A nanobody against DinB from Chryseobacterium

The surface that this nanobody covered ran across several helices and their neighbouring loops, with aromatic side chains set among acidic and basic ones. It belongs to DNA damage-inducible protein DinB from an unclassified Chryseobacterium, and the sequence used may be one domain of that protein. Every structure and binding effect described here was predicted by computer, and none was measured.

Target sequence: MTDFQKYIQRYLDVIPSADWKSEMEVWGERTTQLYQKLSGKEGDFAYAPGKWTLKEVLQHLIDSERIFAYRALRFSRKDKTPLPGWDETMYGETYLLNNRSVESLVDEFKSLRKSHVLFFKHLTEGQLAETGIANGNAISVKTLGQLIVGHNIHHLNVIKERYLPILKQTS

Starting nanobody: EVQLVESGGGLVQAGESLRLSCAASGSLRGAYFLGWYRQPPGKQREGVAAIYGPDDEDYAESVKGRFAISKANAKNTVYLQMNSLRPEDTAVYYCKVGKGSGEYWGQGTQVTVSS

The two are predicted to dock like this:
């Protein structure tokens, strides 16, 4: 496997079943439930200097899902225009979330996920098989949908492993 | 195209530390893979440490807890902090970057750990 294929596979491997469309809805709800339990103060928590706050992690999930779904939309329409990559760190440096509540971010996330659950639900198998070039690498519409799920799960695992234990100790 | 130049290698005694640097000729922003490989004498090149994304690092079992990979985007540099070095860590260390359609390698830096 190429390094790009290994990068993709790391996210696909955390998806707990072959029914990734159902997992997209399930893990959207689990993300919502996790964030709804946070106080406003906990939303501003980062587990170490230079790390994202919990609000910033959610904004990152929202941004990444928009990009993956945008690519999936274009490729599902047989649009072969090569699409650029993006820099997650640079986007994170632009986040200004002081005036955004956790509830506001959750509302945006829920709306986005509902839109994408419907989008992928109504694609044919032929549309799911369509490929295009993103960040110089071939990828299918199906794999982009799976990335939304796997990337979501990856960050929930990071939150559970690195953020939540510290919050429990300090609350 | 990205050119990579490693530095910081050398001869050290077991138990000492070294920090390797990998300077890139272009931006490391947007890379999906930043990593260090090594080739011990008479053996195949093997993975040591990698960054796949935010909070997504991986290490070879033989170096877990001793080595730490990091990056400085402002300096276009990837680092490998190597602590508690052992003679079996003796190798040529290579930086690798995966960005866009390309996979780029440095020329390597020698690390020799004497007992």
């Amino acid at each position: 496997m190429t390094d790009f294929q290994k990068y993709i596979q790391r996210y696909l491997d955390v998806i707990p079943s072959a029914d990734w469309k159902s997992e997209m809805e399930v893990w959207g709800e689990r993300t919502t439930q996790l964030y709804q339990k946070l106080s406003g103060k906990e939303g501003d928590f980062a587990y170490a200097p230079g790390k994202w706050t919990l609000k910033e992690v959610l904004q990152h999930l929202i941004d990444s899902e928009r990009i993956f779904a945008y690519r999936a939309l274009r490729f599902s329409r047989k649009d072969k225009t090569p699409l650029p990559g993006w820099d997650e760190t640079m986007y994170g440096e632009t986040y200004l979330l002081n005036n955004r509540s956790v509830e506001s971010l959750v509302d945006e996330f829920k709306s986005l996920r509902k839109s994408h659950v419907l989008f992928f639900k109504h694609l044919t198998e032929g549309q799911l098989a369509e490929t295009g070039i993103a960040n110089g690498n071939a990828i299918s519409v199906k794999t982009l949908g799976q990335l939304i799920v796997g990337h979501n799960i990856h960050h929930l695992n990071v939150i559970k492993e690195r953020y939540l234990p510290i919050l429990k100790q300090t609350s | 195209e990205v050119q990579l130049v490693e530095s910081g290698g050398g001869l050290v005694q077991a138990g000492e530390s070294l920090r390797l640097s990998c300077a890139a000729s272009g931006s490391l922003r947007g890379a999906y893979f930043l990593g260090w490989y090594r080739q011990p004498p008479g053996k195949q090149r093997e993975g040591v440490a990698a960054i796949y994304g935010p909070d997504d690092e991986d290490y070879a079992e033989s170096v877990k807890g001793r080595f730490a990979i990091s990056k400085a985007n402002a300096k276009n540099t990837v680092y490998l902090q190597m602590n508690s070095l052992r003679p079996e860590d003796t190798a040529v260390y290579y930086c690798k970057v995966g960005k866009g359609s390309g996979e780029y390698w440095g020329q390597g830096t020698q690390v020799t750990v004497s007992s």

Residues are numbered sequentially along each chain, not by an antibody scheme, and CDR1, CDR2 and CDR3 are the nanobody's binding loops. Each mutant was made from the running best, initially the starting nanobody, and compared with it. Swaps are always in the binder.

Mutant 1 combined D55→S in CDR2 with E103→K in CDR3. D55 had hydrogen-bonded to target Y47, formed salt bridges with K51 and R162, and touched V158, while E103 lay against target D3 and bonded to its backbone despite their like charges. The mutant ranked far worse. It could not be placed on the target with confidence, so neither swap could be singled out, although losing an acid beside two basic residues was a plausible cost.

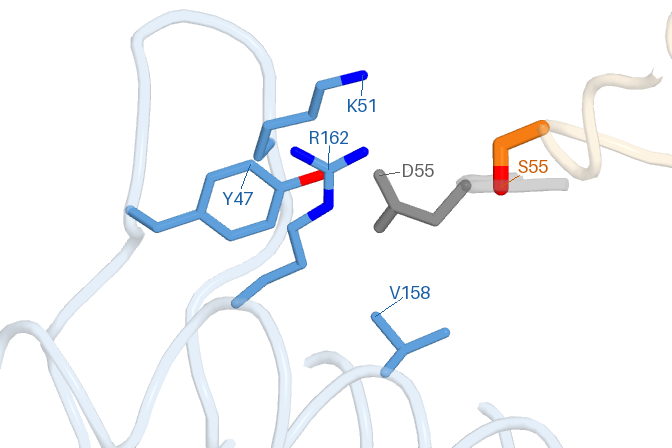
D55→S near target Y47, K51, V158 and R162, with the old side chain gray, the new one orange and target residues blue. These views use one predicted model apiece and draw its polar contacts as dashes; a bond that most other predictions lack is treated as absent in the text.

Mutant 2 carried Y52→I in CDR2, where the tyrosine had rested against target Y7 and R10. The predicted effect was strongly negative, and again no reliable binding arrangement emerged. A flat aromatic ring can lie against both a tyrosine and an arginine, which the short, branched isoleucine probably could not do as well.

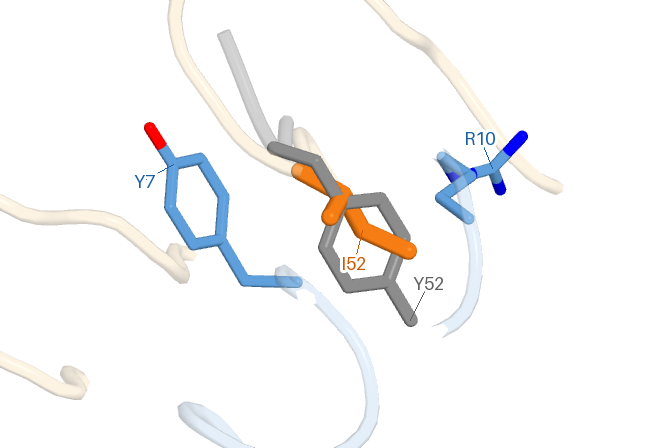
Y52→I beside target Y7 and R10.

Mutant 3 paired Y32→F in CDR1 with G98→S in CDR3. Y32 had sat against target D3, F4 and Y7, and G98 had no consistent partner. This mutant ranked better and became the running best. F32 kept the same neighbours without a hydroxyl, while S98 touched D3 and hydrogen-bonded to it, although binder E103 lost its bond to the D3 backbone. Serine suits an acidic partner, but either swap could have supplied the gain.

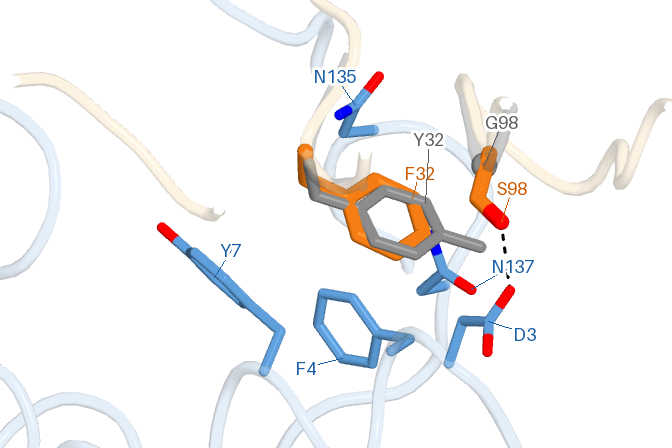
Y32→F and G98→S with target D3, F4, Y7, N135 and N137.

Mutant 4 made F33→L in CDR1 and P54→Y in CDR2. F33 had touched target D3, and P54 had lain against target W52 and E88. The predicted effect was positive, and both swaps were carried forward. L33 still met D3. Y54 kept the proline's neighbours, adding a hydrogen bond to target W52 and a backbone bond with E88, and binder D58 settled against target R10. Replacing proline frees a backbone NH, which may have helped, though the swaps were not tested separately.

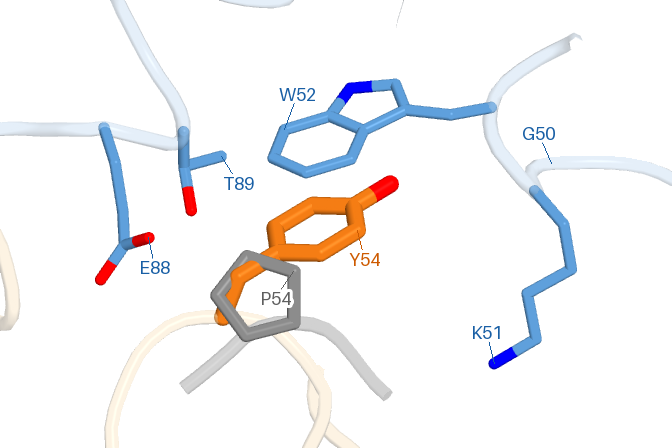
P54→Y among target G50, K51, W52, E88 and T89.

Mutant 5 joined Y52→H to D55→A, both in CDR2. Y52 had spanned target Y7 and R10, whereas D55 by now had no lasting contact. The pair ranked worse. H52 reached R10 but not Y7, A55 found no partner, and binder D58 no longer lay against R10. The smaller ring probably covered too little of the helix, but the lost charge at 55 may also have counted.

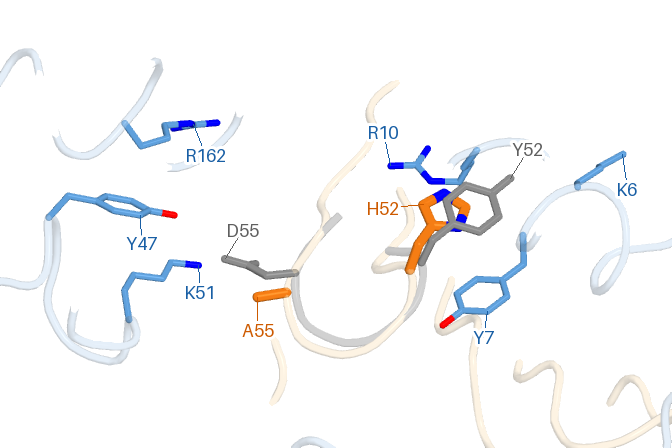
Y52→H and D55→A with target K6, Y7, R10, Y47, K51 and R162.

Mutant 6 tried Y52→W, again replacing the ring that lay on target Y7 and R10. It ranked better and took over as the running best. Binder W52 held those neighbours and extended to target K6. Taken with isoleucine and histidine, this suggested that the site favored a broad aromatic face, able to cover a tyrosine and the long, positively charged side chains around it.

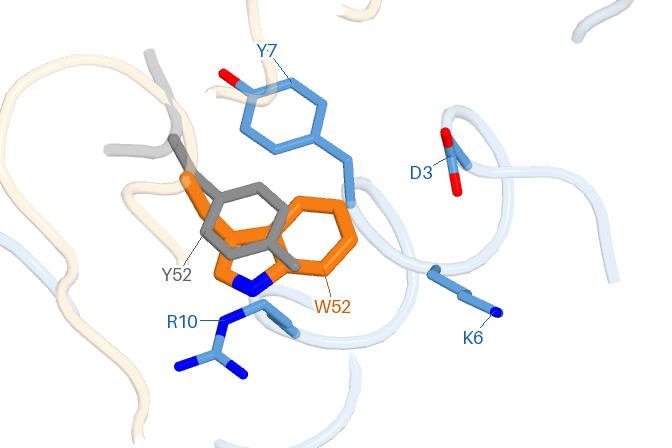
Y52→W with target D3, K6, Y7 and R10.

Mutant 7 brought together G30→T in CDR1 and D55→N in CDR2. G30 had only grazed target D87, and D55 now hydrogen-bonded to target H154. The predicted effect was negative. T30 brushed W86 and N135, and N55 brushed K51 without the H154 bond. Binder Y54 gained target T89, but D58 packed less closely on R10, and binder G100 and S101 lost target N137 and G136. Such scattered losses hinted that the nanobody had shifted, through either swap.

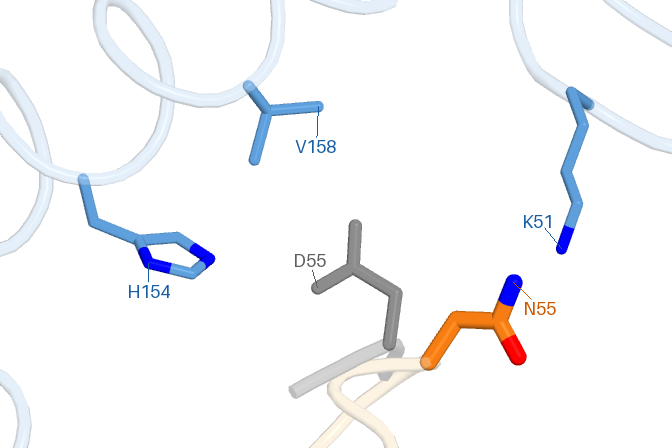
D55→N near target K51, H154 and V158.

Mutant 8 changed only R29→H in CDR1. The arginine had leaned on target D87 and formed a salt bridge with E93. The ranking was essentially unchanged, so the running best stayed. H29 touched D87 and hydrogen-bonded to it, while the E93 bridge and the packing of binder D58 on R10 disappeared. The new bond may have offset those losses, suggesting that this acidic patch did not strictly need arginine.

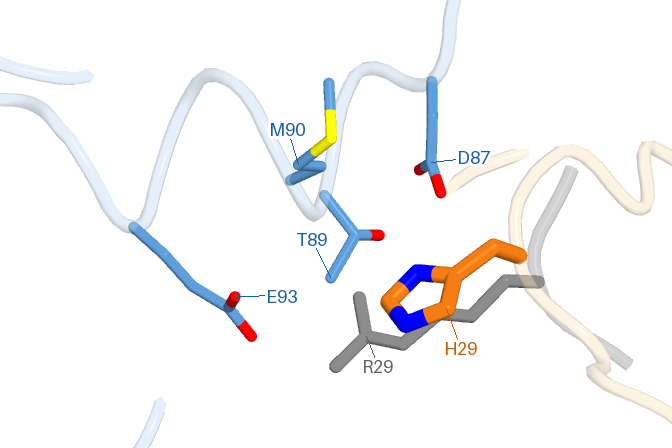
R29→H with target D87, T89, M90 and E93.

Mutant 9 introduced R29→K in CDR1 and G100→K in CDR3. R29 had engaged target D87 and E93, and the backbone of G100 had hydrogen-bonded to target N137. The result ranked far worse. K29 scarcely reached D87 and made no bridge to E93. K100 lay against N135 without the N137 bond, and binder S101 left G136. A side chain at 100 may have disturbed a close backbone fit, though both loops lost contacts.

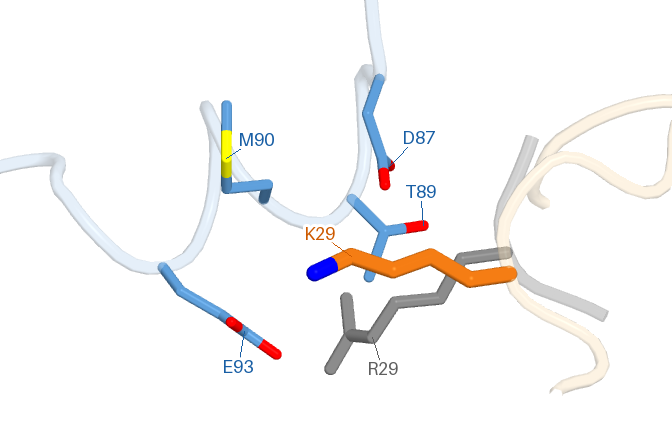
R29→K with target D87, T89, M90 and E93.

Mutant 10 tested G53→L in CDR2, where the glycine had made only glancing contact with target Y7. The predicted effect was large and negative. L53 did press against Y7, and binder Y54 reached target H60, but binder D58 lost its packing on R10. Added contact was therefore no guarantee of a gain. The loop probably needed glycine's small size or backbone freedom.

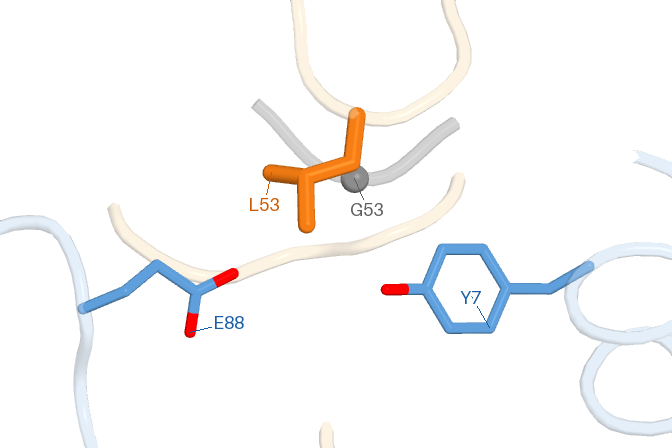
G53→L beside target Y7 and E88.

Mutant 11 coupled L33→Y in CDR1 with S101→L in CDR3. L33 had rested on target D3, and S101 on target G136. This combination ranked worse. Y33 hardly met D3, which binder W52 now touched, and L101 stayed on G136. The tyrosine may have fitted poorly, or the leucine may have exposed a greasy side chain without gaining a partner. The contacts did not decide between them.

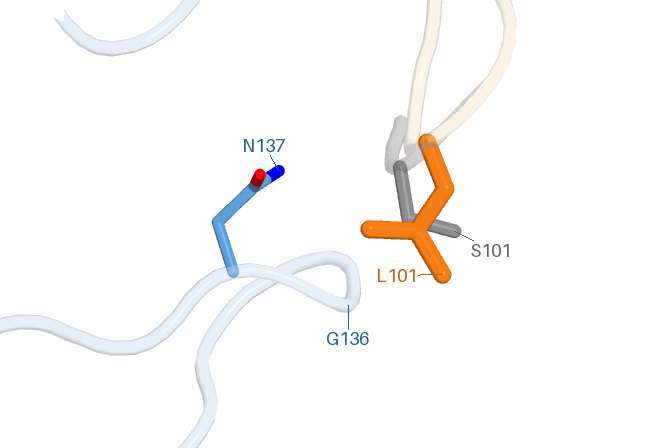
S101→L beside target G136 and N137.

Mutant 12 placed G53→K at the glycine that skimmed target Y7. Its predicted effect was negative. K53 lay against Y7 and E88 and formed a salt bridge with E88. However, binder Y54 moved from target W52 to Y11, H60 and H151, while binder D56 and D58 lost their packing on H154 and R10. As with leucine, making room for a side chain seemed to displace the loop, at a cost the salt bridge did not repay.

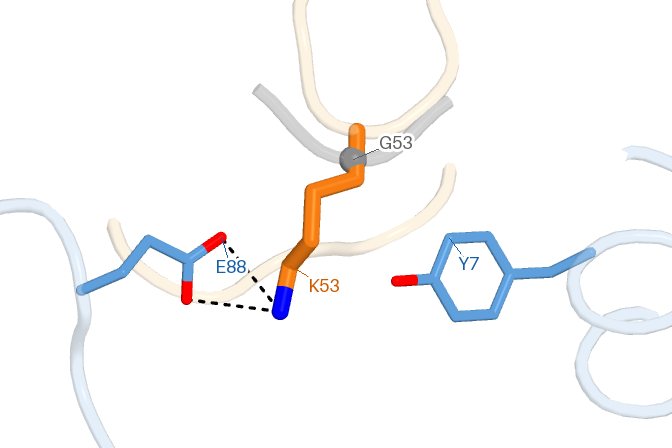
G53→K beside target Y7 and E88.

Mutant 13 shortened two side chains with L33→G in CDR1 and E103→A in CDR3. Both had touched target D3, and E103 was again bonded to its backbone. The mutant ranked worse. G33 lost steady contact and A103 only grazed D3, although binder Y54 gained a hydrogen bond to the backbone of target W52. Relieving the like-charge pairing apparently did not make up for stripping away contacts around D3.

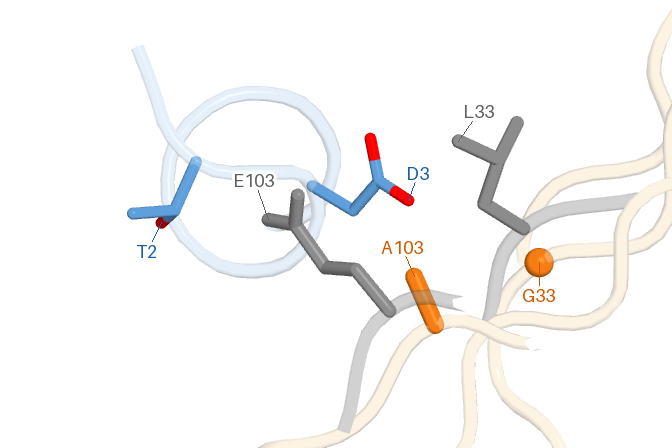
E103→A and L33→G near target T2 and D3.

Mutant 14 replaced two glycines through G30→A in CDR1 and G100→D in CDR3. G30 had brushed target D87, and G100 had made the backbone bond to target N137. The predicted effect was strongly negative. A30 settled on D87, and binder R29 and W52 gained target T89 and D3. D100 met N135 without bonding to N137, while binder S101 left G136 and E103 stopped packing on D3. Lysine at 100 had shown much the same pattern, which pointed to a need for glycine, though neither swap was tested alone.

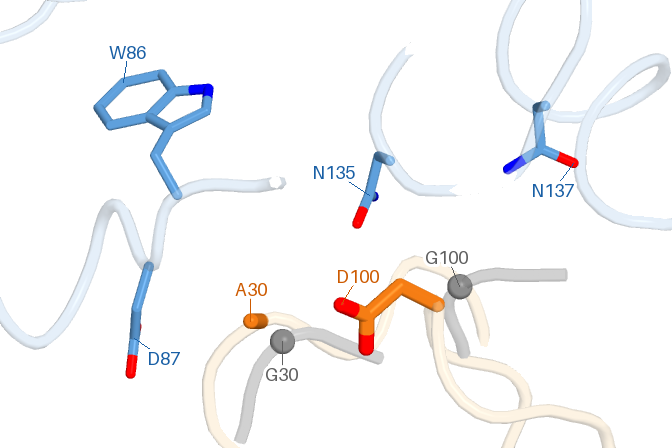
G100→D and G30→A with target W86, D87, N135 and N137.

Mutant 15 made R29→K and F32→L, both in CDR1. R29 had contacted target D87 and E93, and F32 had covered target D3, F4 and Y7. It ranked worse than the running best. K29 bridged to E93 but lost D87, and L32 kept F4 and Y7 but lost D3, which binder W52 picked up. Each replacement covered less of the target, so either could have been responsible.

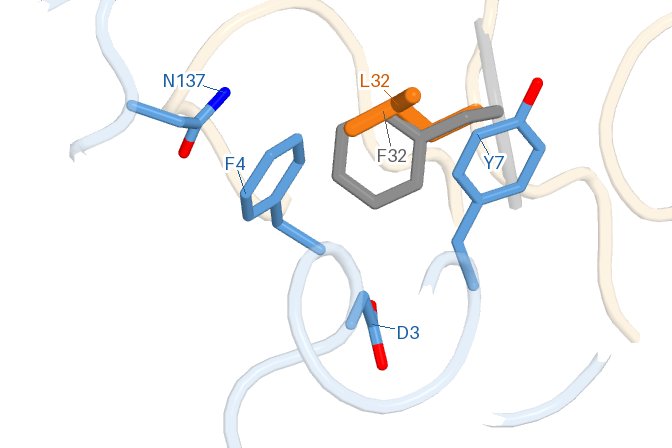
F32→L with target D3, F4, Y7 and N137.

Mutant 16 combined G53→D in CDR2 with E103→K in CDR3. G53 had lightly touched target Y7, and E103 had lain against target D3 and bonded to its backbone. The predicted effect was negative. D53 touched and hydrogen-bonded to Y11 but sat near the like-charged E88, and K103 barely reached D3 despite its opposite charge. Binder Y54 gained target K51 and the W52 backbone, D55 gained V158, and D58 lost its packing on R10. Filling position 53 again seemed to rearrange CDR2, though K103 may have shared the blame.

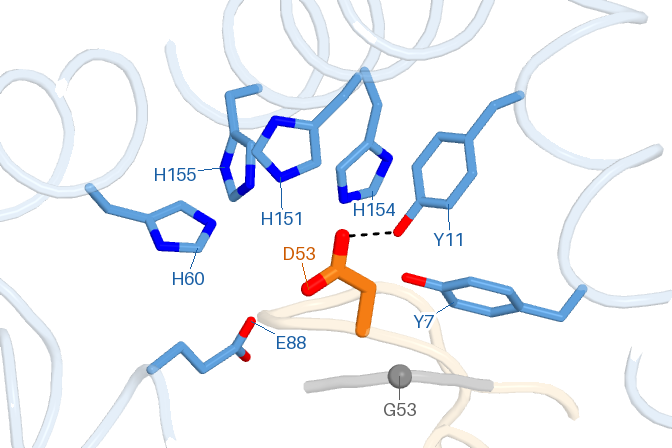
G53→D with target Y7, Y11, H60, E88, H151, H154 and H155.

Mutant 17 paired G30→E in CDR1 with S101→N in CDR3. G30 had skimmed target D87, and S101 had rested on target G136. The predicted effect was about neutral, and neither swap was kept. E30 lay against W86 and D87, while N101 remained on G136. Both positions appeared to tolerate these polar side chains, unless opposing effects had cancelled.

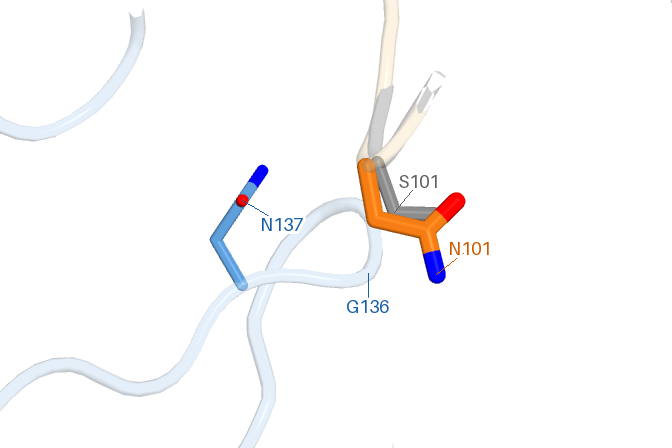
S101→N beside target G136 and N137.

Mutant 18 carried Y54→I in CDR2, where the tyrosine by this stage packed only on target W52. It ranked better and became the running best. I54 lay against both target W52 and E88. A compact hydrophobic side chain probably fitted between them more snugly than tyrosine, whose earlier hydrogen bonds had not persisted.

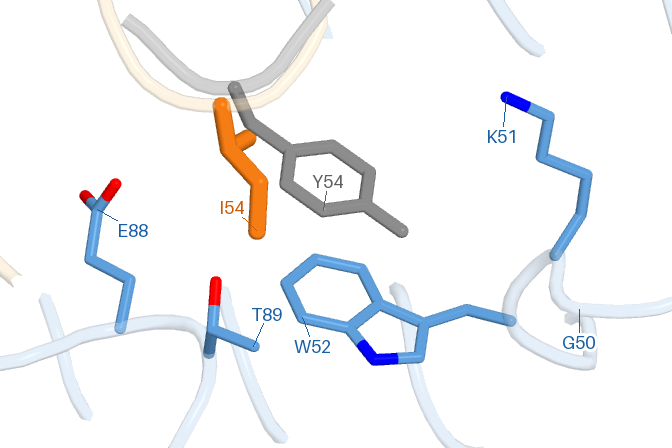
Y54→I among target G50, K51, W52, E88 and T89.

Mutant 18 was the best design overall. It carried Y32→F, F33→L, Y52→W, P54→I and G98→S, ranked far better than the starting nanobody, and had a confidently predicted interface.

Final nanobody: EVQLVESGGGLVQAGESLRLSCAASGSLRGAFLLGWYRQPPGKQREGVAAIWGIDDEDYAESVKGRFAISKANAKNTVYLQMNSLRPEDTAVYYCKVSKGSGEYWGQGTQVTVSS

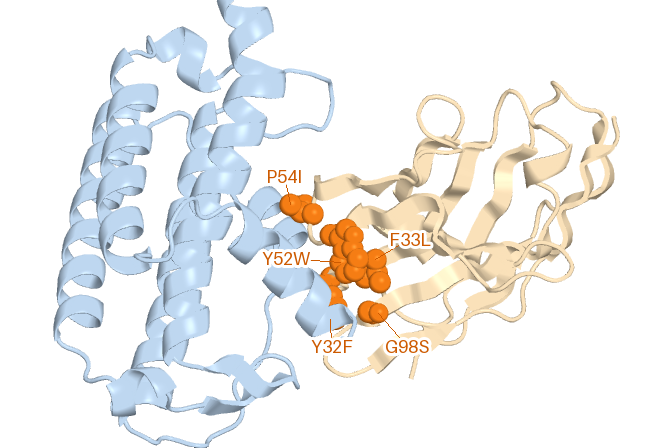
The final complex, with the target pale blue, the binder pale orange and the side chains that differ from the start as orange spheres.

Against this target, the predictions favored broad aromatic cover of the helix near the N-terminus, with binder W52 over target K6, Y7 and R10, and binder F32 over D3, F4 and Y7. They also favored a compact hydrophobic residue at binder 54, against target W52 and E88. These swaps at 52 and 54 had the clearest support, because each was tested alone.

Polar contacts surrounded that core. Binder D56 and D58 formed salt bridges with target R10, and binder K96 with target D3, though none was varied. Binder L33, S98 and E103 also gathered around D3, and binder D55 bonded to target H154. Binder R29 bridged to target D87 and E93, with histidine a comparable alternative at that position.

The predictions favored keeping glycine at binder 53 and, less certainly, at 100, whose backbone met target N137. They argued against smaller side chains at 52 and, from paired swaps only, against removing the acids at 55 and 103 or putting lysine at 29. Above all, they disfavored gaining a local contact at the price of displacing the rest of a loop.